# Side-chain changes in a minibinder against a Collimonas acetyltransferase

The target was an acetyltransferase (GNAT) domain-containing protein from Collimonas.

Target sequence: MLRLAKISDAPEILQTRIAAIRAQASLHYPAAEIEDWCSSRTAETYHTAIERKIVLVEDVNESVVAFGQLNPETAFIEAVYVSPPHSRQGIGLKILRALEAMAARRGITALTLEASLNAVEFYRRAGYVPVLEEKHPPTPKTSSATLRMRHEIRSRAARVFTENLRE

Starting minibinder: ESFRFSDAAFRIIVPIHILMRKLERSRSMRQFEAILRRIEVLLRALRRRVGRKGSPSERRAVNRLIARIERRLRRRRRKRARRKR

Predicted structure:
Amino acid sequence: MLRLAKISDAPEILQTRIAAIRAQASLHYPAAEIEDWCSSRTAETYHTAIERKIVLVEDVNESVVAFGQLNPETAFIEAVYVSPPHSRQGIGLKILRALEAMAARRGITALTLEASLNAVEFYRRAGYVPVLEEKHPPTPKTSSATLRMRHEIRSRAARVFTENLRE
Amino acid sequence: ESFRFSDAAFRIIVPIHILMRKLERSRSMRQFEAILRRIEVLLRALRRRVGRKGSPSERRAVNRLIARIERRLRRRRRKRARRKR
Repeated sequence: MLRLAKISDAPEILQTRIAAIRAQASLHYPAAEIEDWCSSRTAETYHTAIERKIVLVEDVNESVVAFGQLNPETAFIEAVYVSPPHSRQGIGLKILRALEAMAARRGITALTLEASLNAVEFYRRAGYVPVLEEKHPPTPKTSSATLRMRHEIRSRAARVFTENLRE
Repeated sequence: ESFRFSDAAFRIIVPIHILMRKLERSRSMRQFEAILRRIEVLLRALRRRVGRKGSPSERRAVNRLIARIERRLRRRRRKRARRKR
């Protein structure tokens, strides 16, 4: 079941991130870079995110099996991670579309993200395209090779709004 | 902007973007020029790929992308030349 994260989810969110990175990134990045990613967050990191941003979890049998994180102030998808046993079941796309819907309700018309190489095809299939914009938000300075990608989520908002007014 | 490129075009577009980021981080003129040559080869390959096989909408999307990249490359070349003076 997809729901907003609560503070008590933070340890499972962290565990989900670590497991997903280790399972998915090994073919694209050296082990040292993977361990830096895995150690770059604590459960405390997610306390702040849960309070100040939009964090969704997929809850299956009272376990967090996936999460996604949106910063609505920057219109930036900061994370989409699925635990390895639950991967390839459409859960990642479900979370991504829910974050997009929440962004759209706030008047956001496009989202950006920084895709790790292992995630590029996932975001491409979800409608994200490579872009050259690196000023907002800035690319992490110590990161491995990643790809900035963007998706228009309300490109037809003005047309839909006008059609609704005709009724 | 939200155009979804064909698989063949996308395979060329991804390394172009990765190399563009490497170009910004290059530390010597020799490294800069080597990366720039790799980008230019890929831009030509992308043009050829969609010129032979692309739909009209894909050709337009690719041409807009290439124009943005080429403008950015010209700007970086000028910035690099000023540092060398």

All structures and binding effects described here are computed estimates, and confirming them would take experiments.

## 1. S6I and I18Y

The variant combining S6I and I18Y was a far poorer predicted binder than the starting design. Ser6, in the binder's N-terminal loop, had only grazed target Arg124, and Ile18, in helix 1, had only grazed target Leu117. With both side chains enlarged, the binder could not be placed reliably on the target. The earlier, marginal contacts do not explain this, and neither change was tested alone.

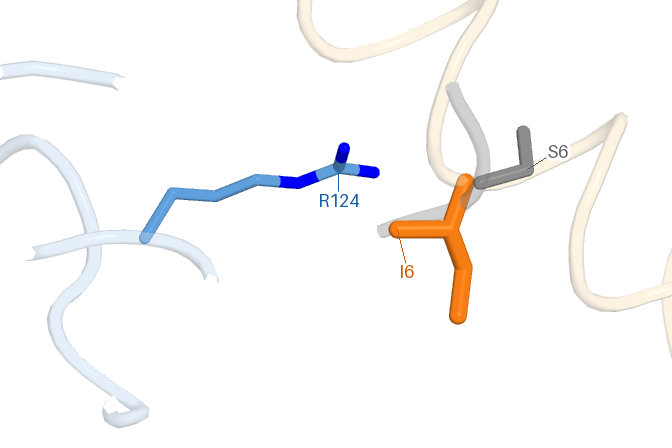
S6I near target Arg124, with the variant laid onto the earlier pose, the old side chain in gray, the new one in orange and the target in blue. Only one of the repeated predictions is pictured each time, with dashes for its possible hydrogen bonds; only those that persist from model to model count as bonds in the text.

## 2. R72F

R72F, in helix 3, also gave a much poorer predicted binder. Arg72 had rested against Leu132, a loop residue of the target, and hydrogen-bonded to its backbone. The variant had no dependable bound pose. Phenylalanine cannot donate a side-chain hydrogen bond, so the site may need arginine's combination of a flexible stem and a polar tip.

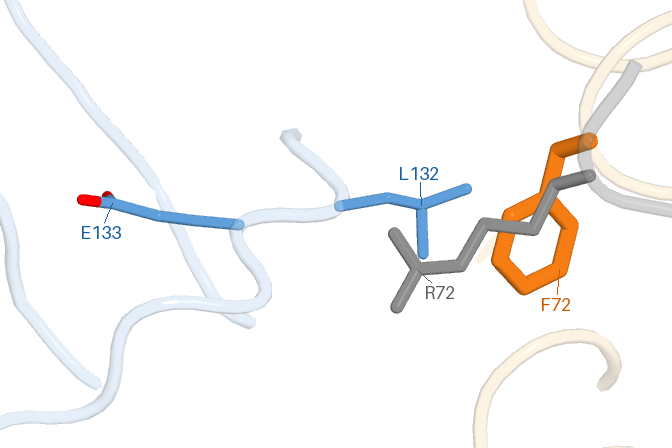
R72F with target Leu132 and Glu133.

## 3. R68E

With R68E, the design was a better predicted binder and became the incumbent. Arg68, in helix 3, had made no stable contact, whereas Glu68 lay against target Leu132. Binder Arg21 gained a salt bridge to target Glu133, and binder Arg25 a hydrogen bond to the backbone of target Pro140. Binder Arg72 moved its backbone hydrogen bond from Leu132 to Glu133. Removing an arginine from this very basic helix may have helped the remaining ones settle against the target loop.

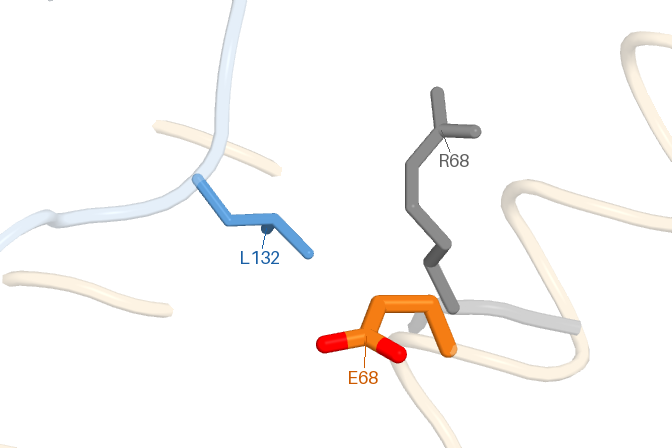
R68E beside target Leu132.

## 4. R4Y

R4Y, in the N-terminal loop, made a far poorer predicted binder than the incumbent. Arg4 had sat near the like charge of target Arg124, and Tyr4 merely brushed target Val129. The bonds that binder Arg21, Arg25 and Arg72 had gained with R68E disappeared. Relieving an apparent repulsion therefore did not help, and the local contacts do not show why distant ones were lost.

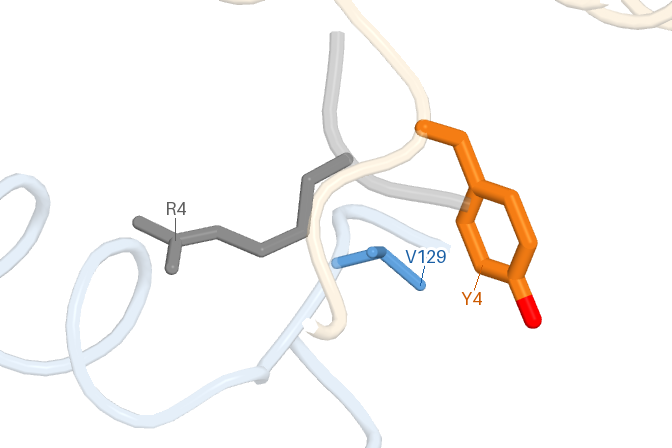
R4Y near target Val129, with the old binder laid onto the new pose.

## 5. A9E and F10W

Together, A9E and F10W produced a poorer predicted binder. Both lie in helix 1, where position 9 had no lasting target contact as either alanine or glutamate. Phe10 had packed against target Val120, Arg124 and Pro130, and Trp10 kept these partners while also reaching Met149. The larger ring may have fitted less comfortably, although this variant could not separate its effect from that of the added charge.

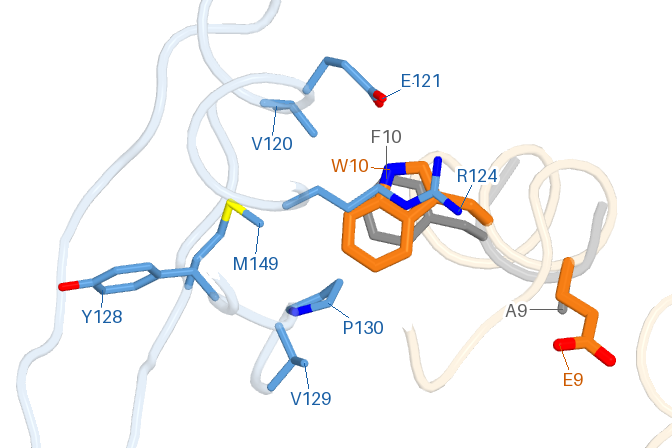
F10W and A9E with target residues including Val120, Arg124, Pro130 and Met149.

## 6. R72F

Applied to the incumbent carrying Glu68, R72F again yielded a much poorer predicted binder. Arg72 had packed on target Leu132 and bonded to the Glu133 backbone, but Phe72 scarcely reached Leu132. In helix 1, His17 lost its packing on Leu132, and Arg21 and Arg25 lost hydrogen bonds to the backbones of target Thr146 and Thr142, respectively. This suggests that Arg72 helped hold both helices in position.

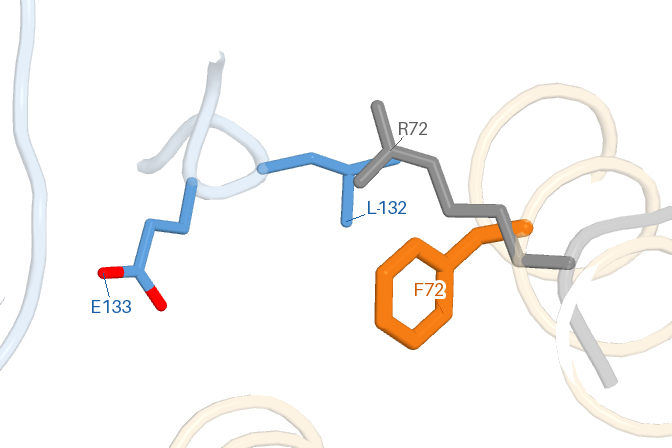
R72F alongside target Leu132 and Glu133.

## 7. F5Y and R76Q

The variant with F5Y and R76Q was a better predicted binder and replaced the incumbent, so later variants carried both changes along with R68E. In the N-terminal loop, Tyr5 kept the backbone hydrogen bond that Phe5 had made to target Arg124 and added packing on target Val129 and Pro130. Position 76, in helix 3, made no consistent contact before or after. An aromatic ring suits valine and proline surfaces, making the new packing a plausible cause, but the lower positive charge from R76Q may also have contributed.

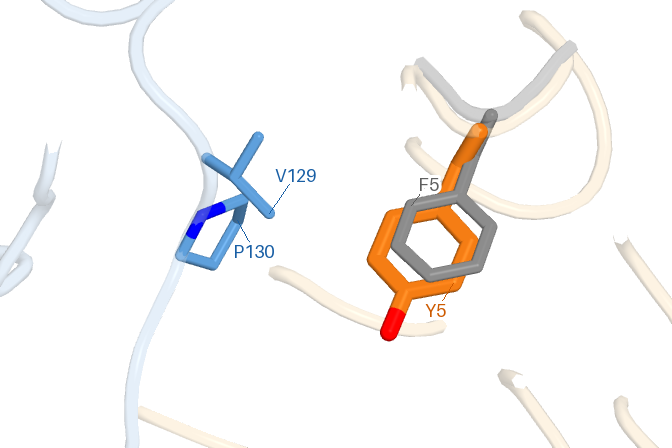
F5Y with target Val129 and Pro130.

## 8. D7M

A poorer predicted binder resulted from D7M. Asp7, in helix 1, had formed a salt bridge with Arg124 on a target helix. Met7 simply packed against that arginine, while binder Phe10 gained contact with target Met149. The added nonpolar contact apparently did not make up for the lost charge pair.

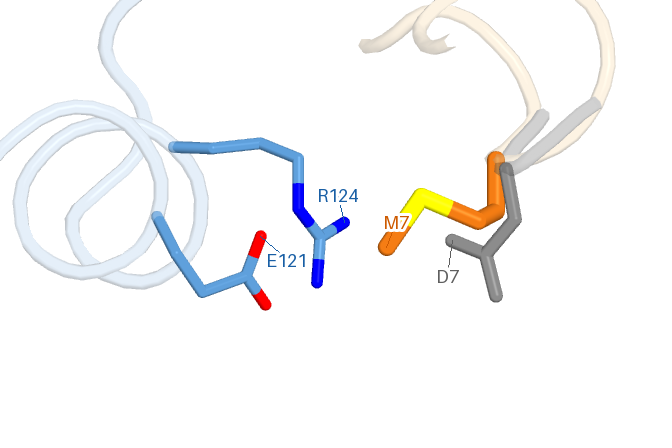
D7M near target Glu121 and Arg124.

## 9. R72Y

The R72Y variant was a far poorer predicted binder. Tyr72 lacked arginine's hydrogen bond to the target Glu133 backbone and hardly touched Leu132. Binder His17 and Leu65 lost their packing on Leu132, and binder Arg21 its bond to the Thr146 backbone, although Phe10 picked up target Met149. A hydroxyl on the ring thus did not replace arginine's tip, perhaps because a rigid aromatic side chain cannot follow the same path.

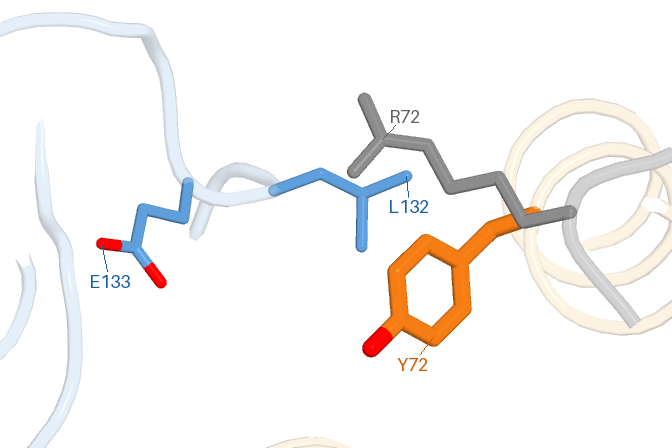
R72Y with target Leu132 and Glu133.

## 10. F10W

On its own, F10W gave a poorer predicted binder. Trp10 retained phenylalanine's packing on target Val120, Arg124 and Pro130, extended to Met149 and hydrogen-bonded to Glu121. However, binder Ile13 no longer packed on Pro130. The indole may have gained its new contacts at the expense of the close seating of helix 1.

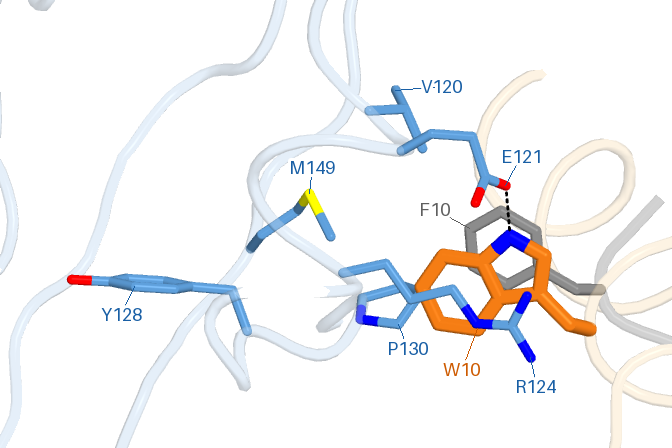
F10W among target residues including Val120, Glu121, Arg124, Pro130 and Met149.

## 11. R21K and R72F

Pairing R21K with R72F made for a much poorer predicted binder. Arg21, in helix 1, had formed salt bridges with target Glu114 and Glu133, packed on Thr139 and hydrogen-bonded to the side chain and backbone of Thr146, despite lying near the like charge of Arg148. Lys21 kept only the Glu114 and Thr146 interactions.

Phe72 had no persistent target contact, and binder Leu65 left Leu132, while binder Ile18 gained packing on Thr146. R72F alone had caused losses of this size in earlier designs, so the lysine's share was unclear.

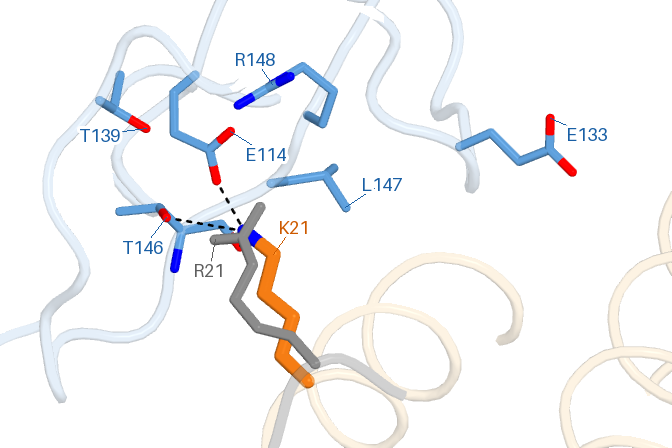
R21K with target Glu114, Glu133, Thr139, Thr146, Leu147 and Arg148.

## 12. F10W and R21K

F10W combined with R21K was a poorer predicted binder than the incumbent. Trp10 again added target Met149 to phenylalanine's partners. Lys21 again held target Glu114 and Thr146 but gave up Glu133 and Thr139, probably because its amine spans less than arginine's broad guanidinium group. Since F10W was unfavorable alone, the decline could not be assigned to R21K.

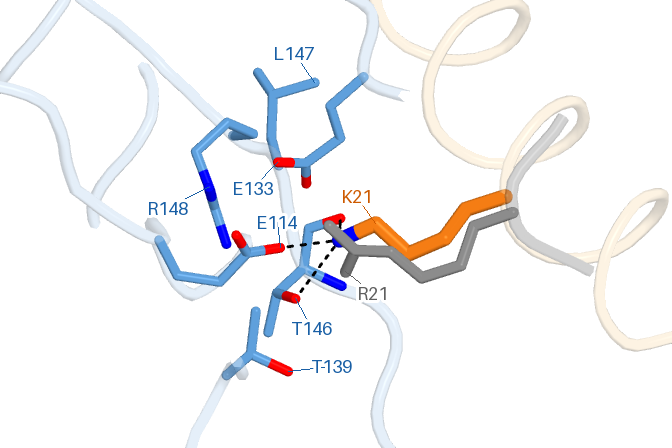
R21K amid target residues including Glu114, Glu133, Thr139 and Thr146.

## 13. E68Q

E68Q left the design a comparable predicted binder, and the incumbent retained Glu68. Glutamate had packed on target Leu132, whereas the similarly sized but neutral glutamine only skimmed it. Neither the negative charge nor close packing seemed essential here, which suggests that the earlier gain from R68E came largely from removing arginine.

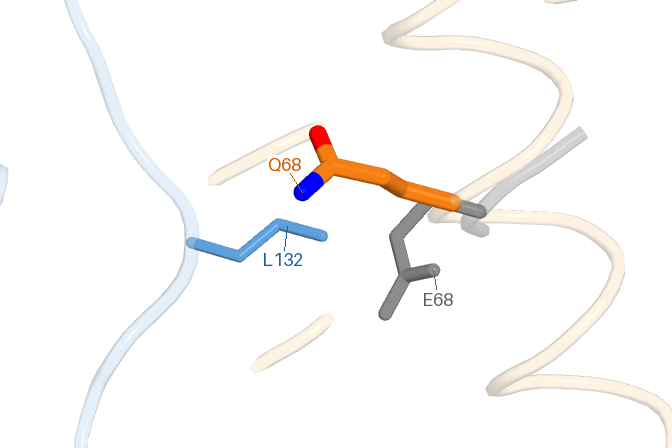
E68Q next to target Leu132.

## 14. R21Q and R25I

Introducing R21Q and R25I into helix 1 gave a poorer predicted binder. Gln21 kept only the hydrogen bond to the target Thr146 backbone, losing the salt bridges to Glu114 and Glu133. Arg25 had hydrogen-bonded to target Thr139 and the backbones of Pro140 and Thr142, but Ile25 made no stable contact. Binder Val14 also came away from target Leu147. This polar region appears to favor long hydrogen-bond donors, though the two changes were not separated.

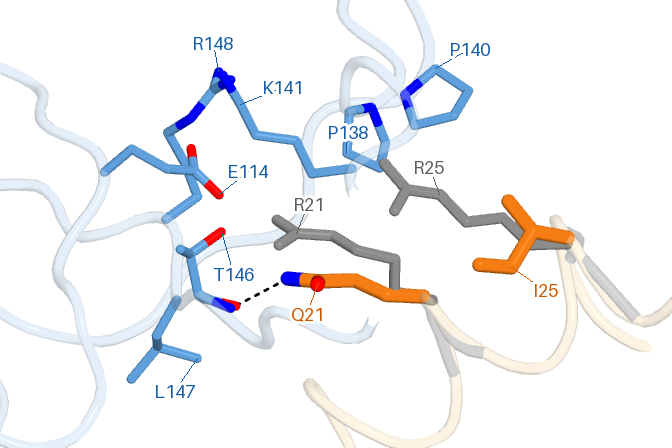
R21Q and R25I with target residues including Glu114, Pro140, Thr146 and Arg148.

## 15. D7W and F10N

With D7W and F10N, the design became a far poorer predicted binder. Asp7 had paired with target Arg124, and Phe10 had covered Val120, Arg124 and Pro130. No trustworthy pose emerged for the variant. Putting a bulky ring at the charged site and a small amide at the hydrophobic one probably mismatched both, but their individual effects were not resolved.

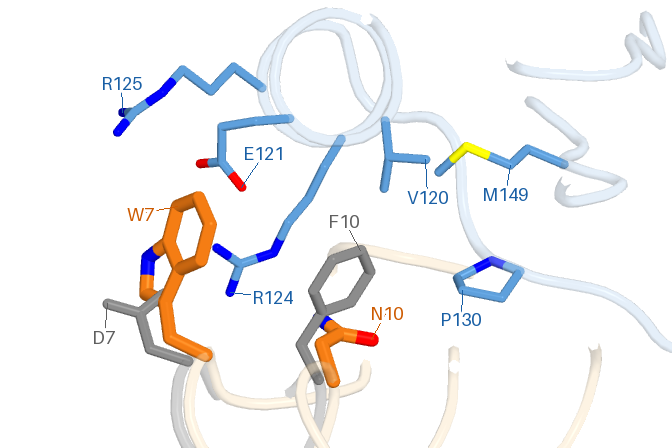
D7W and F10N near target Val120, Arg124, Pro130 and their neighbors, with the variant laid onto the earlier pose.

## 16. E1L and R4F

The N-terminal changes E1L and R4F resulted in a poorer predicted binder. Position 1 had no regular target contact in either form. In this incumbent, Arg4 lightly touched target Arg124, Arg125 and Gly127, and Phe4 formed no lasting contact. Such faint interactions offer little explanation for the decline.

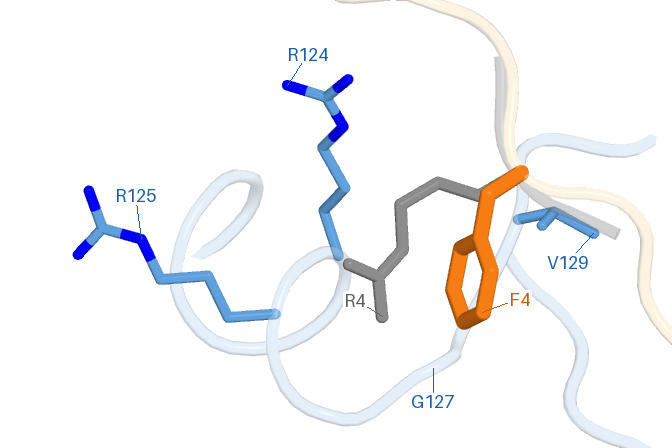
R4F near target Arg124, Arg125, Gly127 and Val129.

## 17. R4H and F10Y

The variant carrying R4H and F10Y was likewise a poorer predicted binder. His4 only brushed target Arg124, and Tyr10 packed on the same Val120, Arg124 and Pro130 as phenylalanine had. A hydroxyl may be unwelcome in this largely nonpolar site, but other replacements of Arg4 had also accompanied losses, and the contacts did not distinguish these possibilities.

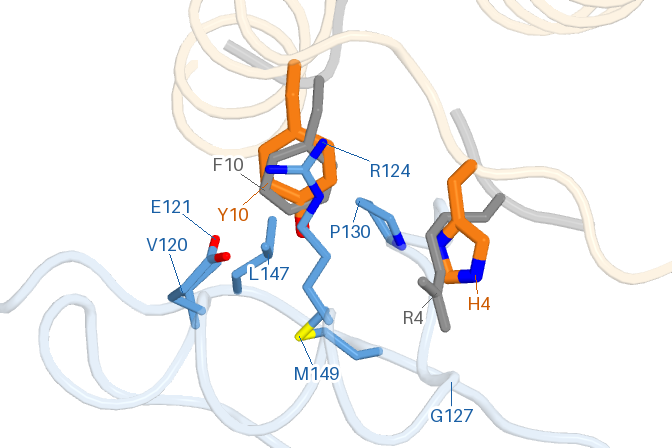
F10Y and R4H with target residues including Val120, Arg124, Gly127 and Pro130.

## 18. R21K and R72N

R21K together with R72N yielded a poorer predicted binder. Lys21 retained target Glu114 and Thr146 without reaching Glu133 or Thr139. Asn72 lost arginine's contacts with Leu132 and the Glu133 backbone, and binder Leu65 again left Leu132. Asparagine was probably too short to substitute. Still, the decline was smaller than with R21K and R72F, suggesting that an aromatic ring at position 72 carried an additional cost.

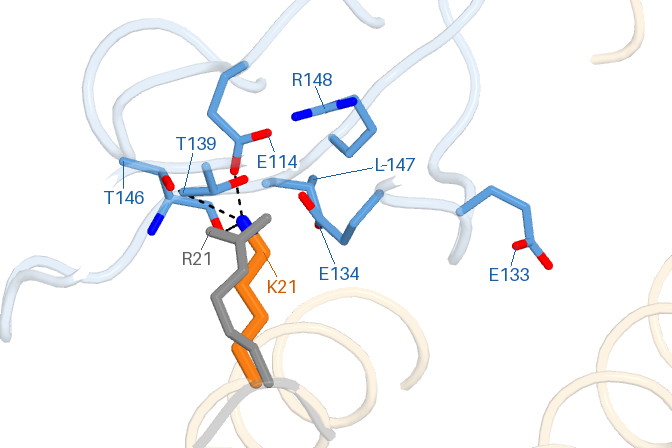
R21K with target residues including Glu114, Glu133, Glu134 and Thr146.

## What the predictions favor for this target

The best design was variant 7, which carried F5Y, R68E and R76Q. It was a far better predicted binder than the starting design, with a confidently modelled interface.

Final sequence: ESFRYSDAAFRIIVPIHILMRKLERSRSMRQFEAILRRIEVLLRALRRRVGRKGSPSERRAVNRLIAEIERRLRRQRRKRARRKR

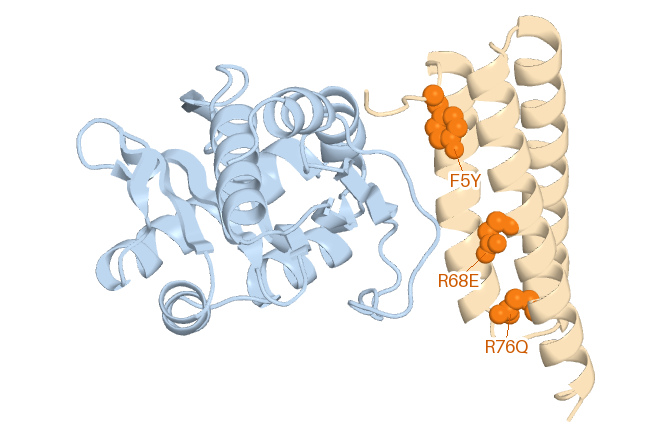
The whole final complex, with the target in pale blue, the binder in pale orange and the side chains that differ from the start as orange spheres.

Around target Val120, Arg124, Val129 and Pro130, the predictions favor aspartate at binder position 7 for the salt bridge and phenylalanine at 10 for packing. Tyrosine at 5 adds packing on the loop, although it arrived together with glutamine at 76. Target Leu132 is surrounded by binder His17, Met20, Leu65, Glu68, Ile69 and Arg72, while binder Ile13, Val14 and Ile18 cover target Pro130, Leu147 and Ala145, respectively. Most of these packing positions were not varied, so their support is structural only.

The polar part of the site favors long, basic hydrogen-bond donors. Binder Arg21 engages Glu114, Glu133 and Thr146, Arg25 bonds to the loop from Thr139 to Thr142, and Arg72 reaches the Glu133 backbone. The evidence is strongest for Arg72, since the other two were changed only in combinations. Position 68 does better with glutamate than arginine, and glutamine serves about equally well.

The predictions argue against aromatic residues at 72, tryptophan at 10, a nonpolar replacement for Asp7 and, for reasons the contacts leave open, ring-bearing replacements for Arg4. Extra contact from a larger side chain was not enough to improve predicted binding when it displaced an existing interaction.